# Editing a nanobody against a Sel1 repeat protein

The target is a Sel1 repeat family protein from Oceanospirillales.

Target sequence: MKYLLILLITLFFPTVSFGETKESMCLSYVAITGNIKKAHEYQPCLDASDLGIGSAQYSVGMSYGYAGKNDLEERYYRLAANNSNIAAYLSLGHVLRENSPWKAIYWYQRYAATKADGYGYAAILISNLFSELGDASQAEYWLEVCKLSPYKGCTNAYNKKL

Starting nanobody, numbered sequentially along the chain: QVQLVESGGGSVQAGGSLRLSCAASGKIFFVYFMGWFRQAPGKEREGVAALLISSPKTYYADSVKGRFTVSLDNAKNTVYLQMNSLKPEDTALYYCAAILSHPPRRSDKGDYFYWGQGTQVTVSA

Predicted starting complex, target first:
Amino acid sequence: MKYLLILLITLFFPTVSFGETKESMCLSYVAITGNIKKAHEYQPCLDASDLGIGSAQYSVGMSYGYAGKNDLEERYYRLAANNSNIAAYLSLGHVLRENSPWKAIYWYQRYAATKADGYGYAAILISNLFSELGDASQAEYWLEVCKLSPYKGCTNAYNKKL
Amino acid sequence: QVQLVESGGGSVQAGGSLRLSCAASGKIFFVYFMGWFRQAPGKEREGVAALLISSPKTYYADSVKGRFTVSLDNAKNTVYLQMNSLKPEDTALYYCAAILSHPPRRSDKGDYFYWGQGTQVTVSA
């Protein structure tokens, strides 16, 4: 009797996640229709974002960036970063570097720590920010991190403007 | 800041196959999606197939599902479109496109949706 009751309970539980369906609709909309600029107006992207889908949150953030809605862009990048979207780490560095360089360094360091393909690029950006902040020791350390990477742009790191 | 070079277009009879290539260069670590669009004479450009670069998931228009396959060669920074079971309605100019992972900075003006020059695919009955 106990085993029969357990079997009946397992047969009635759904195995399909609603958030995965909304994620697919959102990312197909972005990728296939080329409507990244309108992702913040597309209900499946908003629904997937509300479900904590980092890729949808990042796409909505990019969409707000194209619309010039900078506060919403940053907010959605922070949501995506909290859901382990590593592209959002790099993008947070970019949007924060002019007005909050210490926060930008933090996010660039998060990105570099993933060893993603762009980690050398993040390292040179970190090196430049430390140089601008007067920390030559950290600027040199991150220049060397860049040089150990496959990134080809590690020359003239201290005089590059981004 | 991303350059896209397509190749592999040509003429084929219905039921045939072609493979398109798109080589990317420049700041490719900014690329979020790469994919293929097409435009037939007198029609609007439409999306065909794309993939998410960092965690390759693939996406297809309904009209090409099961016939076309998009794939990535990370070592060559090249995206392929394998086109099987070609139909006359697949005749179009095929463009490679890239969507960058970050829009222009507030002081920048530019489009982060980059296009190749296109390659012609012609499918005869």
């Amino acid at each position: 009797m106990k085993y029969l009751l357990i079997l009946l309970i397992t047969l009635f539980f759904p195995t399909v996640s609603f958030g995965e369906t909304k994620e697919s609709m959102c990312l197909s909309y972005v990728a296939i229709t080329g409507n990244i600029k309108k992702a913040h107006e597309y209900q499946p992207c908003l629904d997937a974002s509300d479900l904590g889908i980092g890729s949808a949150q990042y796409s909505v953030g990019m969409s707000y960036g194209y619309a010039g809605k900078n506060d919403l862009e940053e907010r959605y990048y922070r949501l995506a970063a909290n859901n382990s979207n590593i592209a959002a780490y790099l993008s947070l560095g970019h949007v924060l570097r002019e007005n909050s360089p210490w926060k930008a360094i933090y996010w660039y360091q998060r990105y570099a720590a993933t060893k993603a393909d762009g980690y050398g690029y993040a390292a040179i950006l970190i090196s430049n920010l430390f140089s601008e902040l007067g920390d030559a020791s950290q600027a040199e350390y991150w220049l060397e991190v860049c040089k150990l990477s496959p990134y080809k742009g590690c020359t003239n790191a201290y005089n590059k403007k981004l | 800041q991303v350059q896209l070079v397509e190749s592999g277009g040509g003429s084929v009879q219905a039921g045939g196959s072609l493979r398109l290539s798109c080589a990317a260069s420049g700041k490719i670590f900014f690329v979020y999606f790469m994919g293929w669009f097409r435009q037939a004479p007198g029609k609007e450009r439409e999306g065909v197939a794309a993939l998410l670069i960092s965690s390759p998931k693939t996406y297809y228009a309904d009209s090409v599902k099961g016939r076309f396959t998009v794939s990535l060669d990370n070592a060559k920074n090249t995206v392929y479109l394998q086109m099987n079971s070609l139909k006359p309605e697949d005749t179009a100019l095929y463009y490679c496109a890239a969507i960058l992972s970050h829009p222009p900075r507030r002081s920048d003006k530019g489009d982060y949706f980059y296009w190749g020059q296109g390659t012609q695919v012609t499918v005869s009955a």

Nothing here was measured; all structures and effects on binding are computed predictions.

## CDR3 and its CDR1 neighbors

Step 1. What does P103Y + R105N + R106W do to binding? In CDR3, Pro103 has no lasting contact, Arg105 sits near the like-charged target Arg97, and Arg106 hydrogen-bonds to target Asn70.

Prediction: It weakens binding greatly. The variant cannot be placed reliably, so contacts offer no explanation.

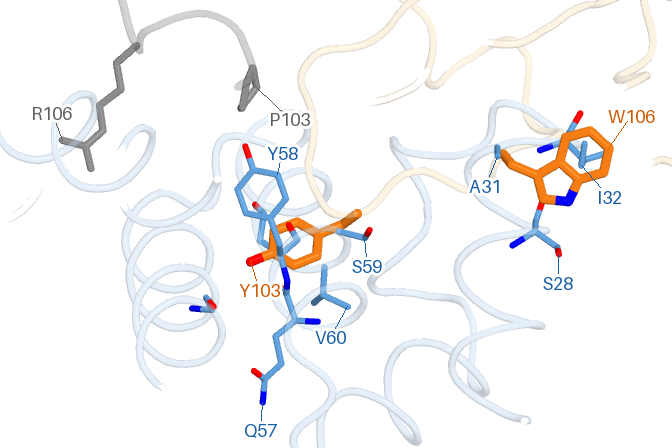
P103Y and R106W, overlaid on the earlier pose near target Tyr58 and Tyr76, with old side chains gray, new ones orange and target residues blue. The close-ups each come from a single predicted structure, whose polar contacts are dashed; a bond that most other predictions lack is treated as absent in the text.

Step 2. Is the interaction likely to be reinforced by Y32S + F33M + S101R? In CDR1, Tyr32 hydrogen-bonds to target Ser55 and Ser59 and touches Tyr58 and Met62, while Phe33 covers target Leu27, Val30 and Ala31. CDR3's Ser101 meets target Tyr58.

Prediction: No, likely badly undermined. No dependable pose emerges; removing two aromatic rings while adding a charge may be too disruptive.

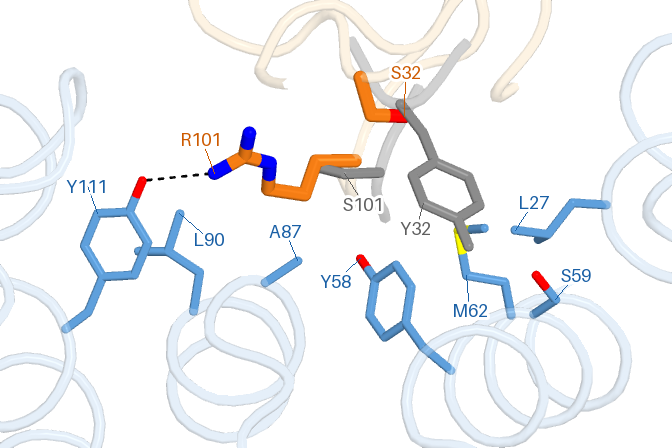
S101R and Y32S near target Tyr58, Ser59 and Met62.

Step 3. Would swapping the running best for F29Y + F33Y + P103N improve our hit? CDR1's Phe29 rests against target Gly118, Tyr121 and Tyr151; Phe33 and Pro103 sit as before.

Prediction: No, a setback. Tyr29 keeps those partners and Asn103 stays unengaged, but Tyr33 retains only target Ala31. Its hydroxyl may suit that nonpolar patch poorly.

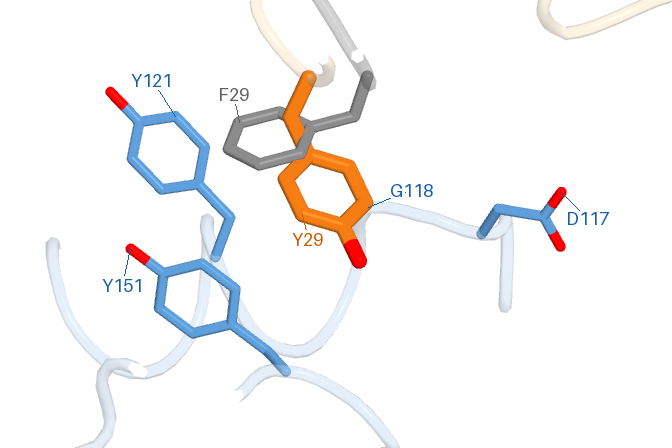
F29Y beside target Gly118, Tyr121 and Tyr151.

Step 4. Could Y112P give the binder a tighter hold? CDR3's Tyr112 leans on target Tyr66.

Prediction: Yes, a tighter hold, and this becomes the running best. Pro112 touches target Ile36 and Lys37 as well as Tyr66. The binder's Gly110 backbone now hydrogen-bonds to Lys37, and its Arg105 pairs with target Glu73. Proline's rigid ring plausibly shapes the loop to fit.

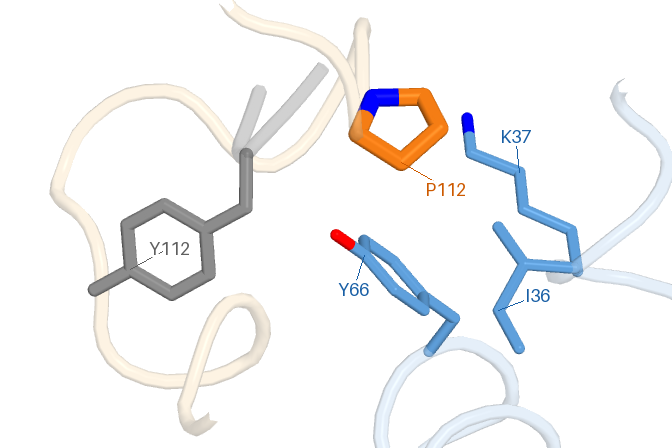
Y112P with target Ile36, Lys37 and Tyr66.

Step 5. What does P103F + P104Y + K109A do to binding? In CDR3, Pro103 now touches target Met62 and Tyr66, Pro104 grazes Tyr66, and Lys109's backbone hydrogen-bonds to target Lys37.

Prediction: Nothing notable; binding holds steady. Neither aromatic finds a lasting partner, and Ala109 keeps the backbone bond, which needs no lysine side chain.

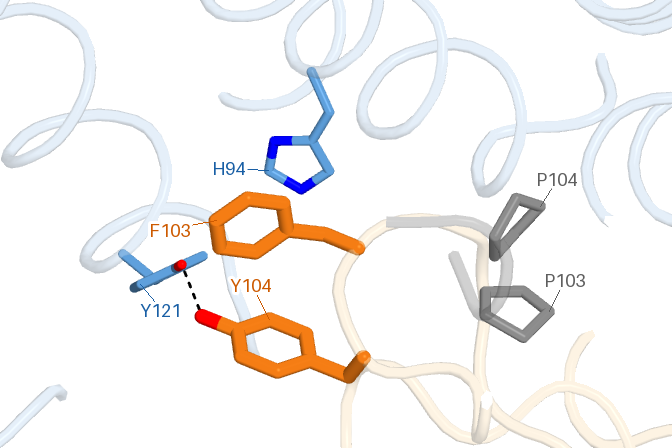
P104Y and P103F with target His94 and Tyr121, the old binder overlaid on the new pose.

## Contacts across the loops

Step 6. Is the interaction likely to be reinforced by Y59R + P103S? CDR2's Tyr59 lies against target Leu27 and Ile32, and Pro103 against target Met62 and Tyr66.

Prediction: No, likely left as is. Arg59 keeps both partners, perhaps through its long carbon stem, and hydrogen-bonds to the target's Ser24 backbone. Ser103 disengages.

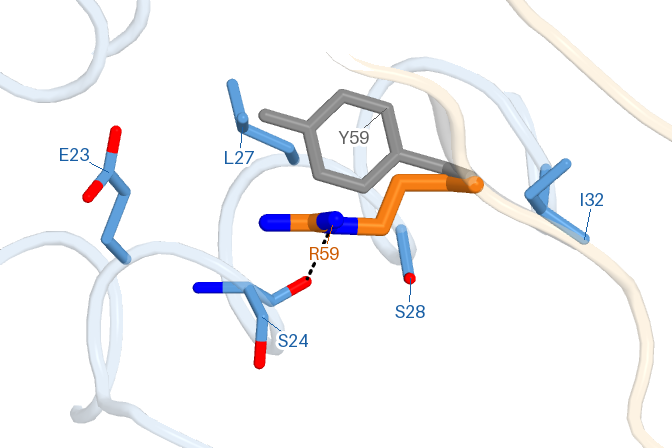
Y59R beside target Ser24, Leu27 and Ile32.

Step 7. Would swapping the running best for F30D improve our hit? CDR1's Phe30 nestles among target Leu90, His94 and Tyr121.

Prediction: No, it's a lateral change. Asp30 loses Leu90 but hydrogen-bonds to His94 and Tyr121, so polar bonds may compensate for the missing ring.

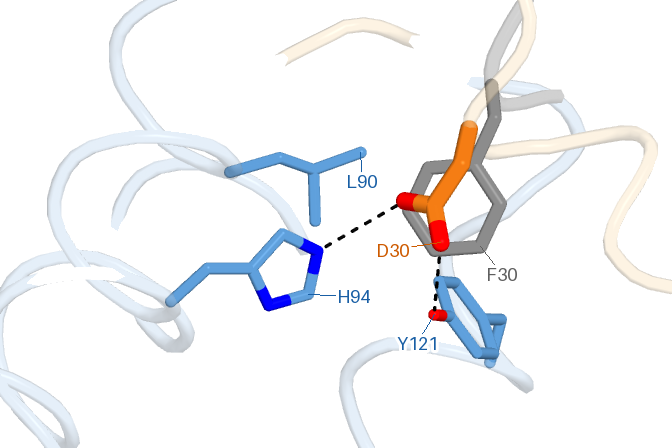
F30D among target Leu90, His94 and Tyr121.

Step 8. Could R105K tighten the hold? The binder's Arg105 forms a salt bridge with target Glu73.

Prediction: No, the hold stays similar. Lys105 makes no persistent contact, suggesting the bridge contributes little.

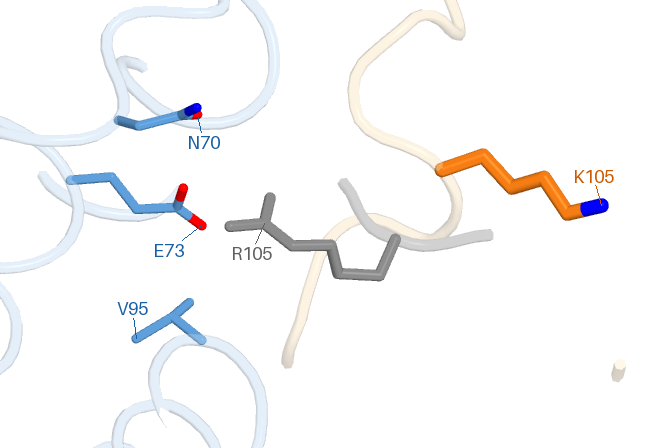
R105K near target Asn70, Glu73 and Val95.

Step 9. What does P56G + S101I do to binding? CDR2's Pro56 has no regular partner, while Ser101 touches target Tyr58 and makes backbone hydrogen bonds with it and Ser91.

Prediction: It strengthens binding, and both edits carry forward. Ile101 gives up those bonds but fits against target Tyr58 and Leu90. Hydrophobic contact is a plausible cause, although Gly56, still unengaged, could help through flexibility.

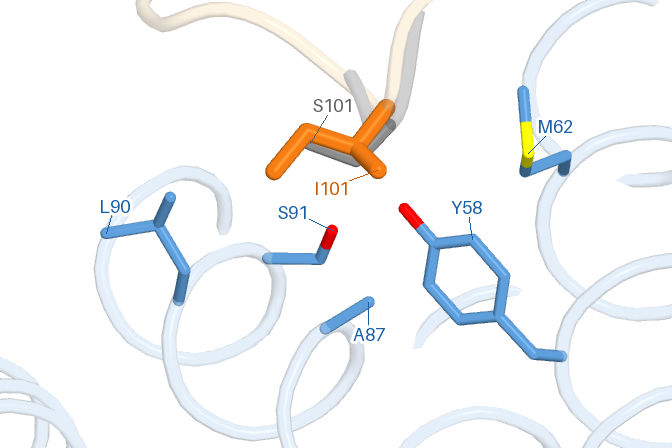
S101I among target Tyr58, Leu90 and Ser91.

Step 10. Is the interaction likely to be reinforced by R105K + R106P + G110D? Both CDR3 arginines are now unengaged, and Gly110's backbone hydrogen-bonds to target Lys37.

Prediction: No, likely left as is. Lys105 stays free, Pro106 brushes target Gly65, and Asp110 preserves the backbone bond, so little changes at the interface.

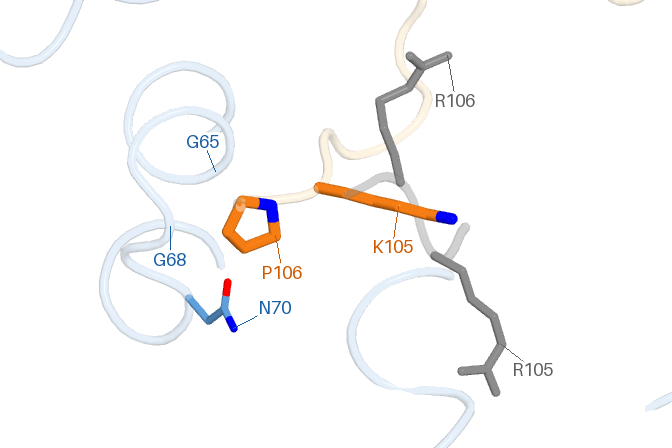
R106P and R105K near target Gly65 and Asn70, the old binder overlaid on the new pose.

## Facing the target's helices and nearby loops

Step 11. Would swapping the running best for F29P + A50Y improve our hit? Phe29 touches target Gly118, Tyr121 and Tyr151, and CDR2's Ala50 meets target Ala31.

Prediction: No, a major setback. Pro29 reaches only target Asp117 and Gly118. Tyr50 adds target Ile32 and a hydrogen bond to Leu27's backbone, but the binder's Ile101 leaves target Tyr58. Lost aromatic contact or crowding at position 50 could be responsible.

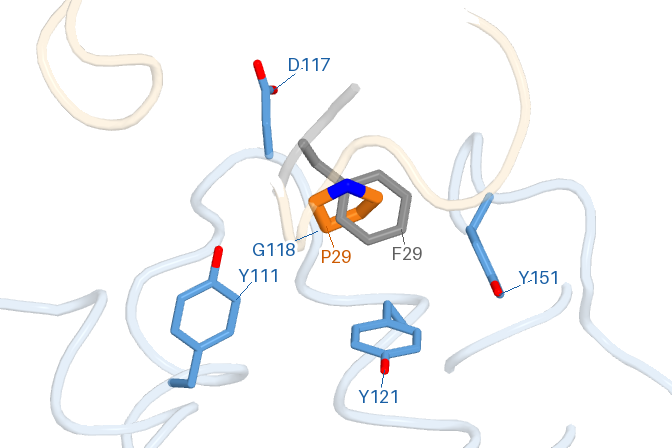
F29P near target Asp117, Gly118, Tyr121 and Tyr151.

Step 12. Could Y32M + I101W + D108W tighten the hold? Tyr32 engages target Ser55, Tyr58, Ser59 and Met62; Ile101 touches target Tyr58 and Leu90; CDR3's Asp108 skims target Tyr66.

Prediction: No, the hold stays similar. Met32 keeps only Tyr58, while Trp101 adds target Ala87 and Tyr111, and Trp108 covers target Met62, Gly65 and Tyr66. Gains may offset lost hydrogen bonds.

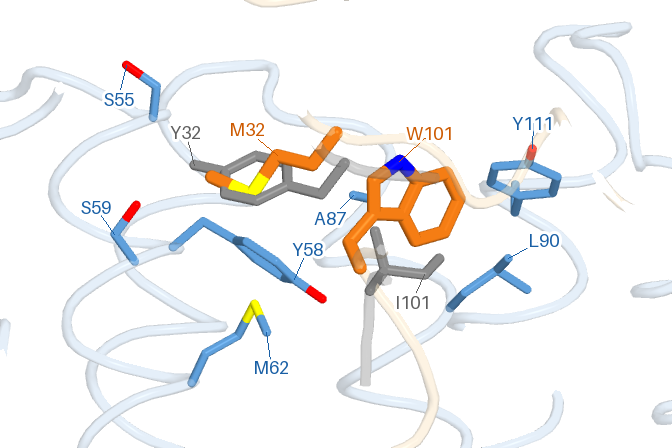
I101W and Y32M around target Tyr58, Ala87 and Leu90.

Step 13. What does F33L + I101A do to binding? Phe33 spans target Leu27, Val30 and Ala31, and Ile101 sits against target Tyr58 and Leu90.

Prediction: It weakens binding. Leu33 reaches only target Ala31, and Ala101 only target Ala87. Both smaller side chains probably leave hydrophobic surface uncovered.

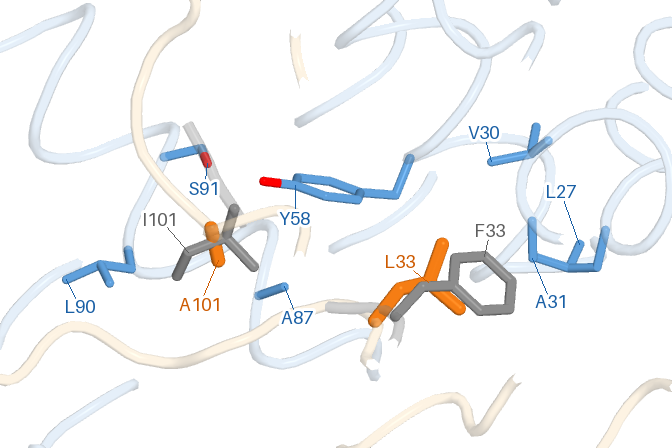
I101A and F33L with target Ala31, Tyr58 and Ala87.

Step 14. Is the interaction likely to be reinforced by F29Y + Y32R + D111Y? Phe29 meets target Gly118, Tyr121 and Tyr151; Tyr32 bonds to target Ser55 and Ser59; CDR3's Asp111 has no stable partner.

Prediction: No, likely left as is. Tyr29 trades target Tyr121 for Asp117, and the binder's Tyr111 grazes target Tyr66. Arg32 preserves both hydrogen bonds, apparently standing in for tyrosine.

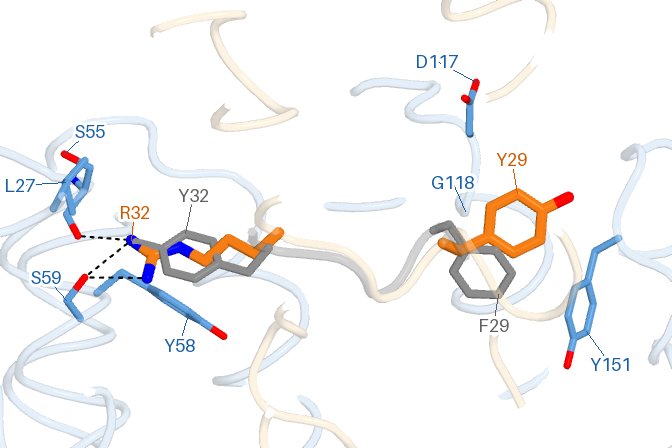
Y32R and F29Y with target Ser55, Ser59 and Tyr151.

Step 15. Would swapping the running best for L52Y + K57R + R106P improve our hit? In CDR2, Leu52 only brushes target Leu27 and Ser55, and Lys57 pairs with target Glu23. Arg106 is unengaged.

Prediction: Yes, an improvement, and all three edits carry forward. Tyr52 lies against target Leu27 and Ala31 and hydrogen-bonds to Leu27's backbone. Arg57 keeps the salt bridge, and Pro106 stays free. Tyr52's fuller fit may explain the gain, but it is not tested alone and the whole pose shifts.

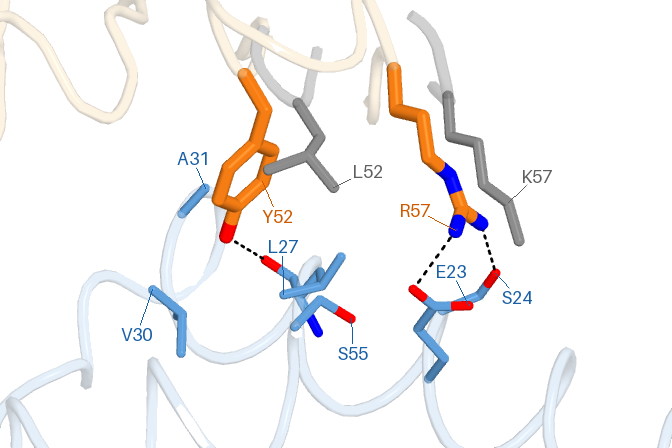
L52Y and K57R beside target Glu23, Leu27 and Ala31.

Step 16. Could F30W + P112A tighten the hold? Phe30 now touches target Leu90, Asp117, Gly118 and Tyr121, and Pro112 meets target Lys37 and Tyr66.

Prediction: No, a looser hold. Trp30 merely skims target Tyr121 and Tyr151, Ala112 keeps only Tyr66, and the binder's Lys109 loses its bond to Lys37. Excess bulk at 30 or a slacker CDR3 could explain it.

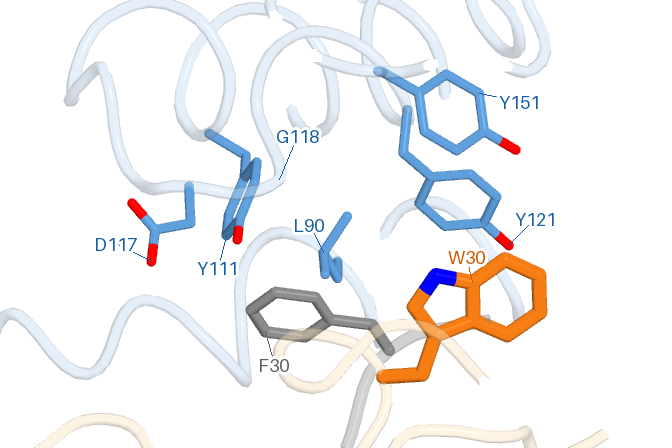
F30W near target Leu90, Tyr121 and Tyr151.

Step 17. What does I28A + Y52G + I101F do to binding? CDR1's Ile28 touches target Tyr121, and Tyr52 engages target Leu27 and Ala31. Ile101 meets target Ala87 and Leu90, with a backbone hydrogen bond to Tyr121.

Prediction: It weakens binding greatly. Ala28 and Gly52 lose their contacts, while Phe101 settles against target Tyr58 and Ala87. Since the larger tryptophan is tolerated at 101 in step 12, the two truncations are likelier causes.

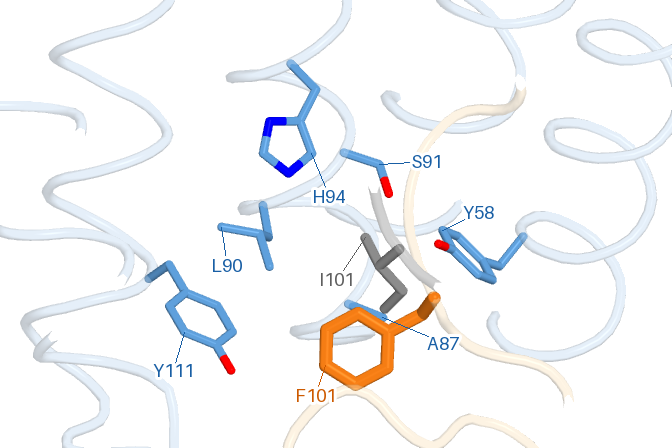
I101F among target Tyr58, Ala87 and Leu90.

## What the target wants

The overall best comes from step 15 and carries L52Y + P56G + K57R + S101I + R106P + Y112P. Its modelled interface is confident, and it is predicted to bind far better than the start.

Final sequence: QVQLVESGGGSVQAGGSLRLSCAASGKIFFVYFMGWFRQAPGKEREGVAALYISSGRTYYADSVKGRFTVSLDNAKNTVYLQMNSLKPEDTALYYCAAILIHPPRPSDKGDPFYWGQGTQVTVSA

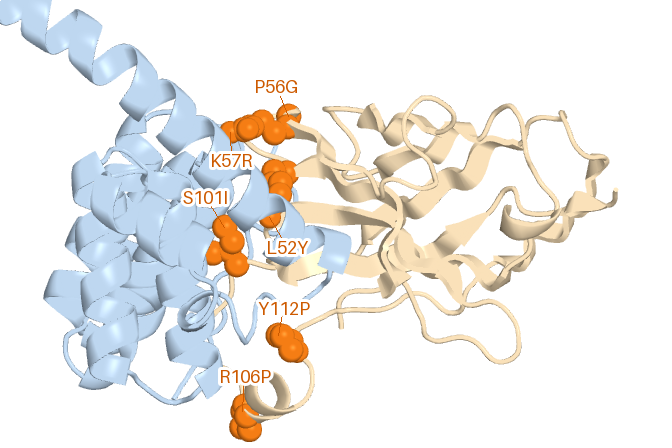
The final complex, target pale blue and binder pale orange, with side chains that differ from the start as orange spheres.

The predictions favor covering the target's helix from Leu27 to Ile32 with the binder's Phe33, Tyr52 and Tyr59, with a positive residue at 57 facing target Glu23. They favor a sizeable hydrophobic residue at binder position 101 against target Ala87 and Leu90, and proline at 112, the one gain traced to a single edit, alongside backbone bonds to target Lys37. Binder position 32 suits a long side chain reaching toward target Tyr58 and Ser59, while 30 accepts phenylalanine or aspartate near target Tyr121. Binder positions 103 to 106 tolerate several substitutions, though not the combination in step 1.

The predictions argue against replacing Phe33, shrinking binder residues 28, 52, 101 or 112, and introducing Pro29, Trp30 or Tyr50. Each warning comes from combined edits, so individual blame remains uncertain.